Student: Which surface of the target does this 72-residue minibinder cover? The target is a HicA family addiction module toxin from Enterobacterales.

Target sequence: MFLKKLTPLKYDEVIRGLKKMGFEIKPKTGTSHEQWVLKNSKGKWVVTVDKHHAPFSRDLIKSMAKQAGLKDRHFHALCRGDATLEDIGFQIIS

Starting binder: QGPFFNYQVQYEEFRRQQGGRRPTRPEFRRYLQRFAREQRRQNRRRGDRDLDRFLRQEERTARDVVEWWYRD

Structure prediction before any mutation:
Amino acid sequence: MFLKKLTPLKYDEVIRGLKKMGFEIKPKTGTSHEQWVLKNSKGKWVVTVDKHHAPFSRDLIKSMAKQAGLKDRHFHALCRGDATLEDIGFQIIS
Amino acid sequence: QGPFFNYQVQYEEFRRQQGGRRPTRPEFRRYLQRFAREQRRQNRRRGDRDLDRFLRQEERTARDVVEWWYRD
């Protein structure tokens, strides 16, 4: 169903996946890294994205997936556009 | 399976260590910084430079994350 290998992700792919989940970027002070945040009745999540490391390798993908609260392969597939939120069982909670 | 840097997971784990008491902002910030440093020590055996840089950034940004975390 999903890719067996975690091929590198581009910055735009990661941002697309985070936006699909409802993450928003925190206001920032011009550093190279960004903090994408999600807050709802189930909890709070912060995903750190440093665009200077893009394309992101496997270990950074795994770190961001953990921060987003997703399985590595689900996060990867969502970011690539290979899976929808429904495919990975993710429900948007307001 | 080692813990990765997930803030919700770390918040709940820290609360558990405190007997369920909600940590203050400085307490949670220091906990996150200690956690990141410990993960960096463990990562030294692997030699993963990207992960090391990621964890350094997490340590440096703990203050900003905690300020957001406690804001409603």
């Amino acid at each position: 169903m999903f890719l067996k290998k975690l091929t590198p992700l581009k910055y735009d792919e990661v941002i697309r996946g985070l936006k699909k989940m409802g993450f928003e970027i925190k206001p920032k002070t011009g550093t190279s890294h960004e903090q994408w945040v999600l807050k709802n009745s189930k909890g709070k999540w912060v995903v750190t994205v440093d665009k200077h490391h893009a394309p992101f390798s496997r270990d950074l993908i795994k770190s961001m997936a953990k921060q987003a609260g997703l399985k590595d392969r689900h996060f990867h597939a969502l970011c690539r556009g290979d899976a929808t939120l429904e495919d990975i069982g993710f429900q948007i909670i307001s | 399976q080692g813990p990765f840097f997930n803030y919700q997971v770390q918040y709940e784990e820290f609360r558990r260590q405190q007997g369920g008491r909600r940590p203050t902002r400085p307490e949670f910030r220091r906990y996150l910084q200690r956690f990141a440093r410990e993960q960096r020590r463990q990562n030294r055996r692997r030699g993963d430079r990207d992960l090391d840089r990621f964890l350094r950034q997490e340590e440096r940004t703990a203050r900003d994350v905690v300020e957001w975390w406690y804001r409603d």

Tutor: It covers the target's strands around H33, Q35, K44, V46 and T48, and the helix running through D59 to Q67. The binder's third helix supplies most contacts, helped by its opening loop and first helix. The structures and the verdicts here all come from computation, not measurement.

Student: What does W69L, late in the third helix, do?

Tutor: It makes a far poorer predicted binder. W69 rests against target K44 and forms a backbone hydrogen bond with it. With leucine, no reliable complex emerges, suggesting that a smaller side chain cannot stand in for the broad ring.

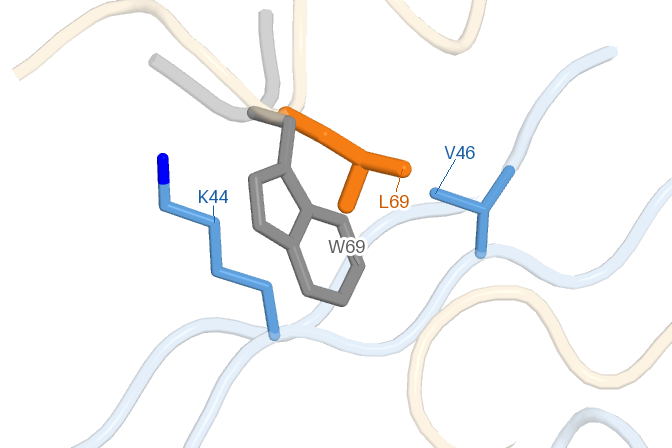
W69L beside target K44 and V46, with the old side chain gray, the new one orange and target residues blue. In every panel, a dashed line is a polar contact in that particular model; only those that persist from model to model count as bonds in the text.

Student: And Q8W, in the first helix?

Tutor: This design is also a far poorer predicted binder. Q8 hydrogen-bonds to the backbone of target K44, whereas the tryptophan version cannot be placed confidently. Either the missing amide or the added bulk could be responsible.

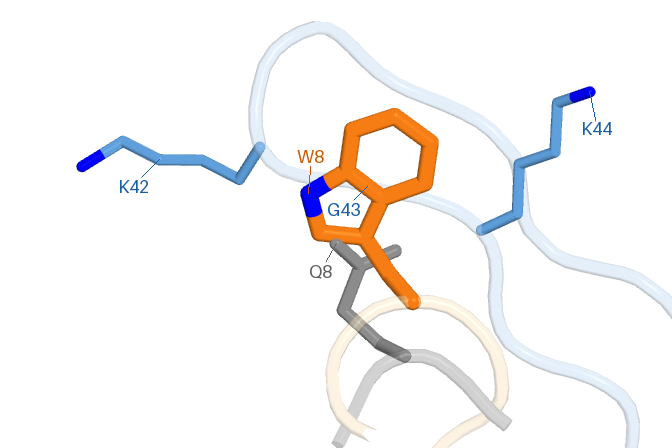
Q8W with target K42, G43 and K44.

Student: How about F54W with Q57I, both in the third helix?

Tutor: The pair gives a far better predicted binder and displaces the starting design as the incumbent. W54 keeps phenylalanine's packing against target T48, L60, S63 and Q67, and adds a hydrogen bond to the T48 backbone, which its ring NH can donate. I57 still lies against target H33 and D50, giving up glutamine's hydrogen bond to the latter. Nearby, binder T61 gains packing with target Q35, while binder R53 loses its bond to target H53. Neither replacement can be credited alone.

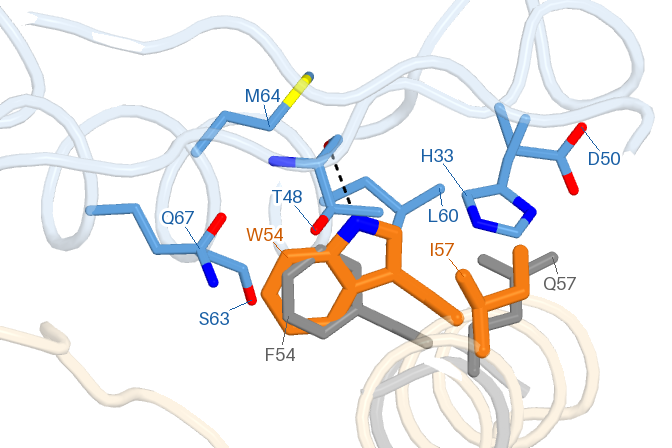
F54W and Q57I among target H33, T48, D50, L60, S63 and Q67.

Student: Building on that, what about V65A in the same helix?

Tutor: It is a far poorer predicted binder than the incumbent. V65 sits against target V46, but alanine only grazes V46 and Q35. Removing two methyl groups probably leaves a hydrophobic contact underfilled.

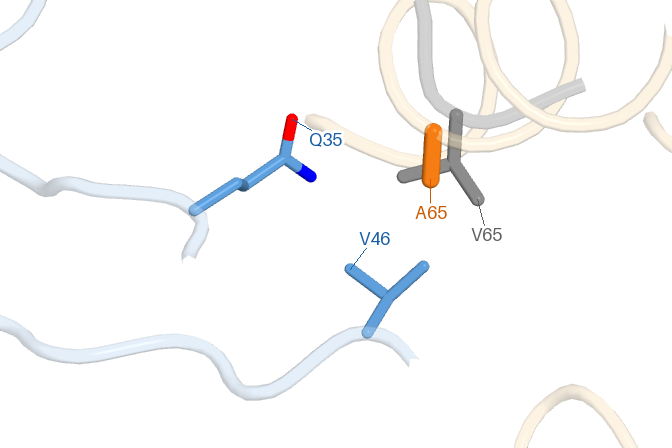
V65A opposite target Q35 and V46.

Student: How does Y7R, in the first helix, fare?

Tutor: The result is a much poorer predicted binder. Y7 also leans on target V46, and with arginine the binder's placement becomes uncertain. A flexible chain seems a poor substitute for a ring beside valine.

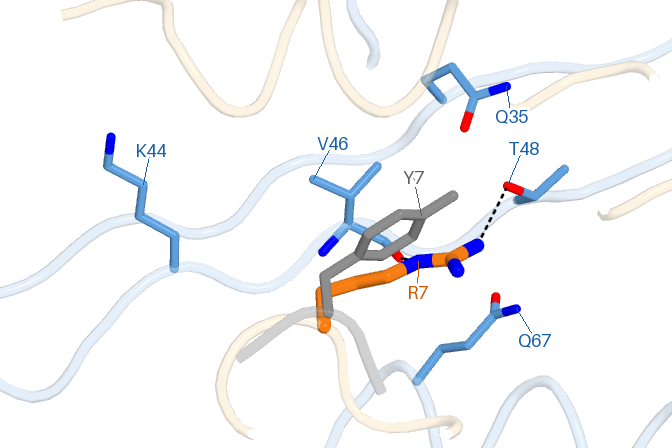
Y7R near target Q35, V46 and T48.

Student: What happens with I57D?

Tutor: That design is a poorer predicted binder. Aspartate still touches target H33, but brings a negative charge close to target D50, where isoleucine offers neutral packing. Repulsion is a likely cost.

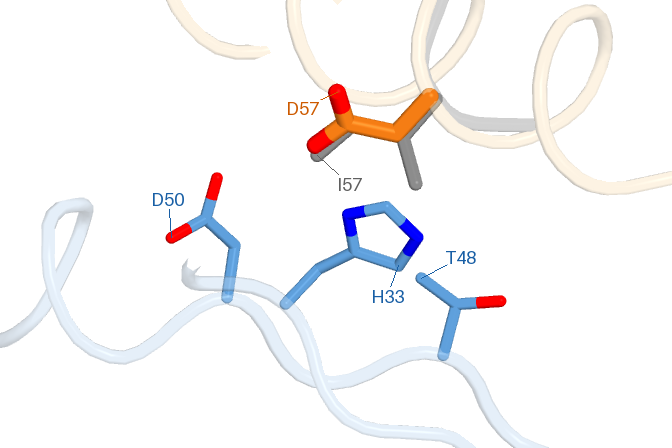
I57D with target H33, T48 and D50.

Student: And I57Y?

Tutor: Again a poorer predicted binder, so I57 stays. Tyrosine keeps target H33 and reaches Q35 and T48, but leaves target D50, and binder T61 loses its packing against H33. The larger ring apparently rearranges the local fit without improving it.

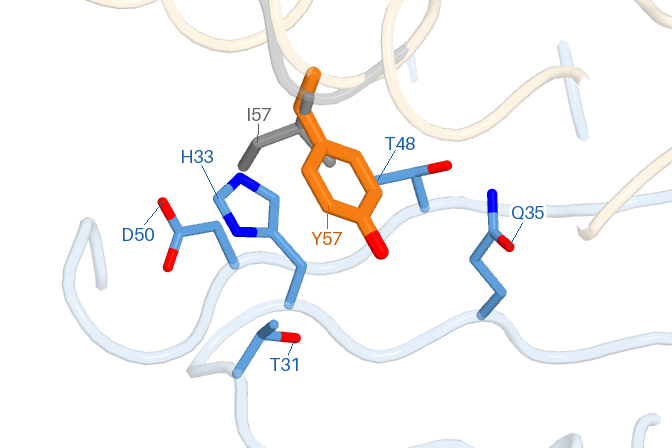
I57Y among target H33, Q35, T48 and D50.

Student: What of W68Y, toward the end of the third helix?

Tutor: It yields a far poorer predicted binder. W68 spans target K26, V37, L38, K39, K44 and V46, and the tyrosine design has no dependable docking arrangement. Lysine stems are hydrocarbon, like valine and leucine, so this patch may need tryptophan's wider face.

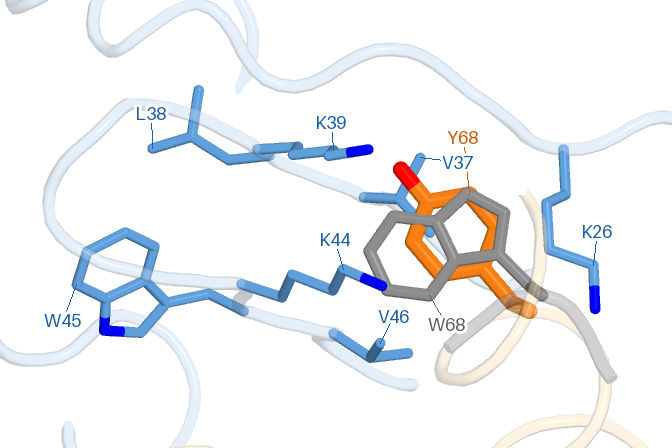
W68Y amid target K26, V37, L38, K39, K44 and V46.

Student: Suppose Q8K and I57S come together?

Tutor: That is a far poorer predicted binder, with no trustworthy complex. It removes both the amide that bonds to the target's K44 backbone and the isoleucine that meets target H33 and D50. Their effects cannot be separated.

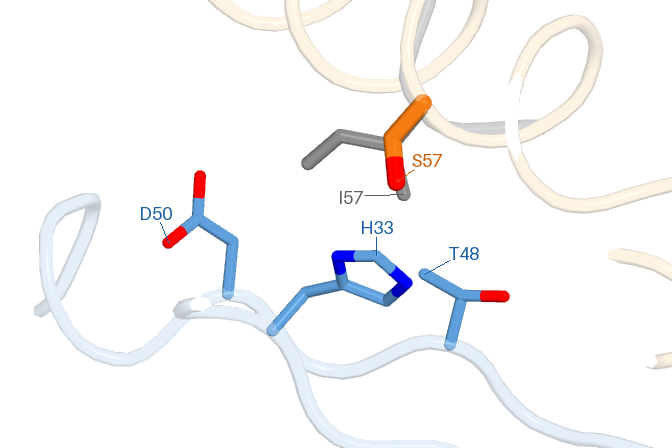
I57S, laid onto the earlier design's pose, with target H33, T48 and D50.

Student: What about F5W in the opening loop, plus V65S and W69E?

Tutor: Together they make a much poorer predicted binder, whose position is unresolved. F5 only brushes target K66 and Q67, while V65 and W69 pack against target V46 and K44, respectively. Making those two binder residues smaller and polar plausibly hurts, given the earlier designs, but no single replacement is isolated.

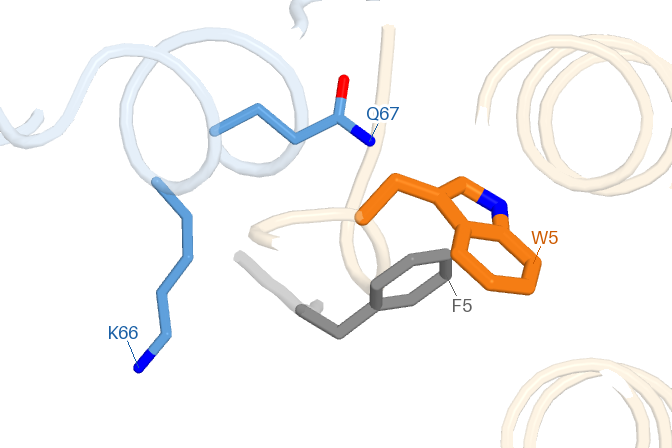
F5W, overlaid on the earlier design's pose, beside target K66 and Q67.

Student: And F5Y with W69Y?

Tutor: A far poorer predicted binder comes out, again without a convincing placement. Both positions stay aromatic, so ring size or chemistry seems to matter in at least one.

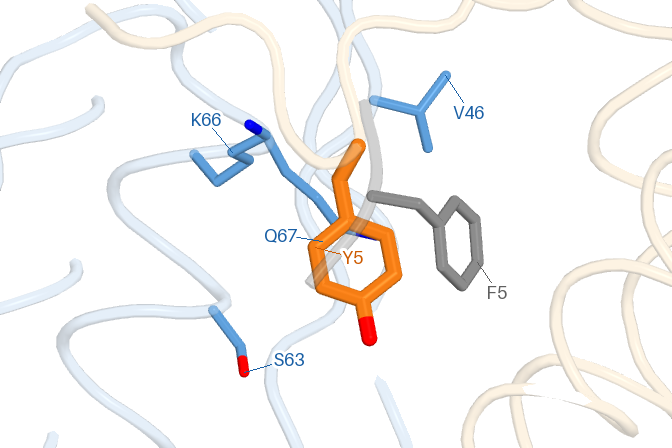
F5Y, superimposed on the earlier design's pose, near target S63, K66 and Q67.

Student: Back in the first helix, how does Y7L turn out?

Tutor: Leucine there gives a far poorer predicted binder. Tyrosine lies against target V46, but the leucine design finds no reliable position on the target. Since both charged arginine and nonpolar leucine fall short, this site may need the flat ring or its hydroxyl, beyond hydrophobicity alone.

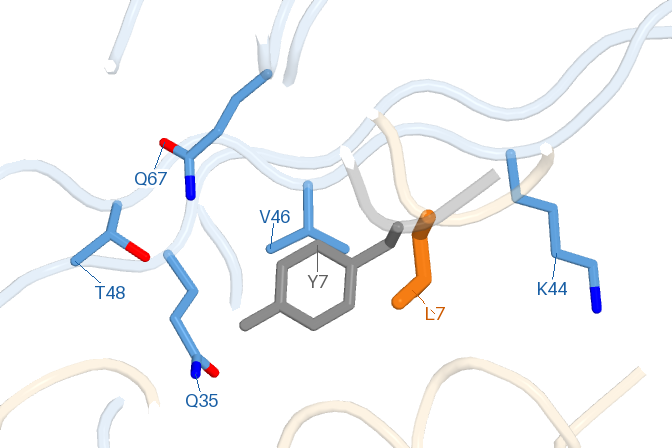
Y7L near target Q35, K44, V46, T48 and Q67.

Student: What does D72E do at the binder's tail?

Tutor: It is about as good a predicted binder as the incumbent, which stays. D72 scarcely reaches target K39, and glutamate makes no consistent contact. Keeping the charge at such a peripheral site appears to change little.

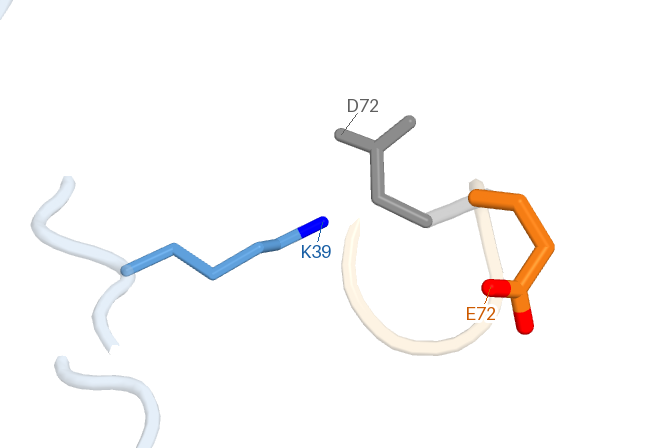
D72E near target K39.

Student: How does W69Y do alone?

Tutor: It is a far poorer predicted binder even without F5Y. Tyrosine still rests on target K44, but the backbone hydrogen bond disappears, as does binder N6's packing against target K66. Tryptophan may position this end of the helix in a way neither tyrosine nor leucine can.

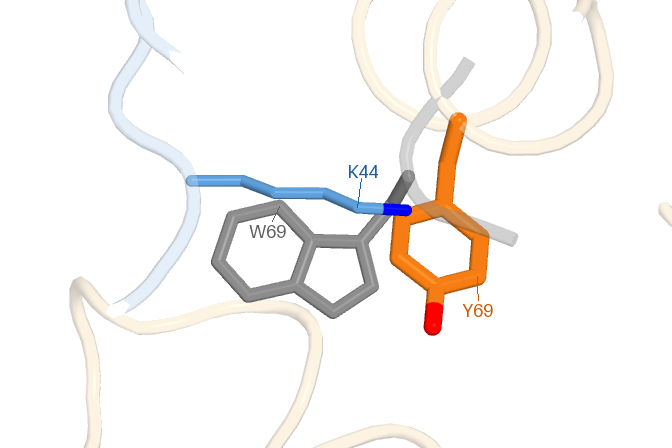
W69Y beside target K44.

Student: And F5W alone?

Tutor: This one is a poorer predicted binder. Tryptophan packs against target Q67, which phenylalanine hardly touches, so the contacts do not explain the decline.

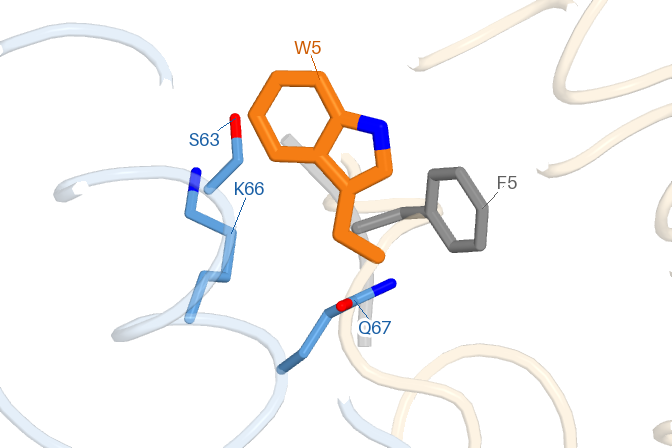
F5W with target S63, K66 and Q67.

Student: What comes of E58Q, in the third helix?

Tutor: A better predicted binder, which becomes the incumbent. Glutamine preserves glutamate's hydrogen bonds to target T48 and Q67, and binder F5 gains a backbone hydrogen bond to Q67. Both partners are neutral, so an amide may satisfy them without the cost of pulling a charge out of water.

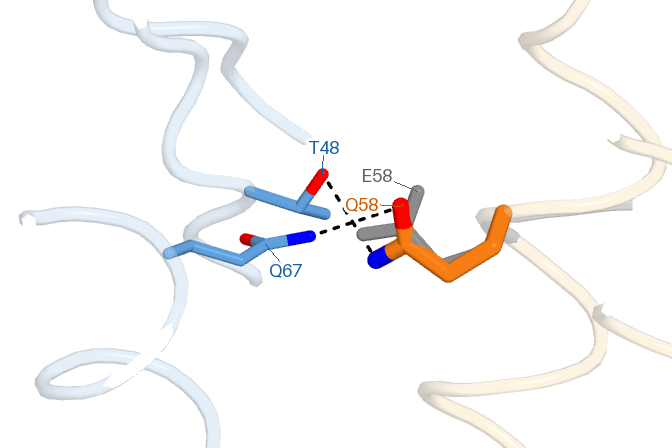
E58Q with target T48 and Q67.

Student: What about adding G2L and F4D in the opening loop, with R71E in the tail?

Tutor: The combination is a better predicted binder and is kept. L2 packs against target D59 and K62, where glycine has no lasting contact. D4 keeps phenylalanine's contact with target K66 and may complement its positive charge. E71 loses arginine's backbone hydrogen bond to target K39 and only skims that residue. How much each replacement contributes is unknown.

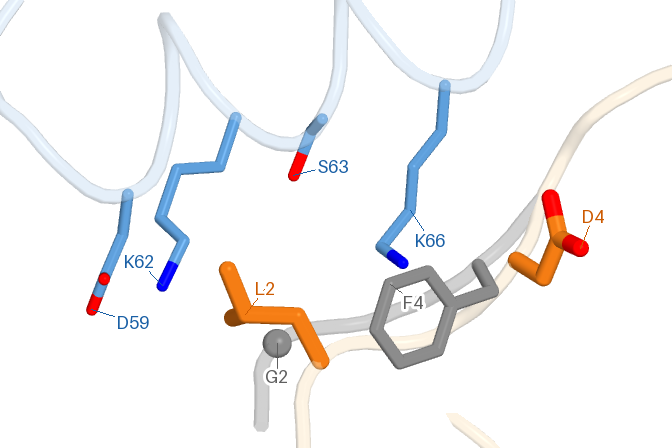
G2L and F4D beside target D59, K62, S63 and K66.

Student: Which design is best overall?

Tutor: That latest incumbent, a far better predicted binder than the start, carrying G2L, F4D, F54W, Q57I, E58Q and R71E.

Its sequence: QLPDFNYQVQYEEFRRQQGGRRPTRPEFRRYLQRFAREQRRQNRRRGDRDLDRWLRIQERTARDVVEWWYED

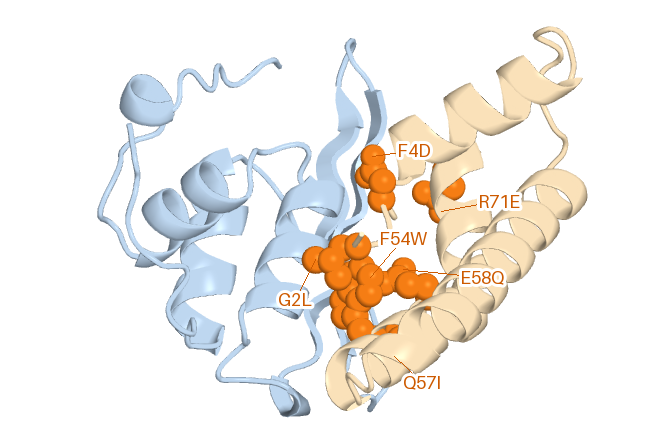
The final complex, with the target pale blue, the binder pale orange and side chains that differ from the start as orange spheres.

Student: So what does this target want from a binder?

Tutor: Over the target's strands, the predictions favor broad hydrophobic cover: binder Y7, V65 and W68 around target V46, with W69 against target K44 and Q8 bonding to that lysine's backbone. Between target T48 and Q67 they favor a neutral amide at binder position 58. They also favor, as a pair, tryptophan at 54 to pack and donate a hydrogen bond, and isoleucine at 57 beside target H33 and D50. Binder L2 and D4 along the target's helix are supported only as a group with E71.

The predictions argue against smaller side chains at binder positions 65, 68 and 69, losing the ring at 7, tryptophan at 5 or 8, and a negative charge or bulky ring at 57.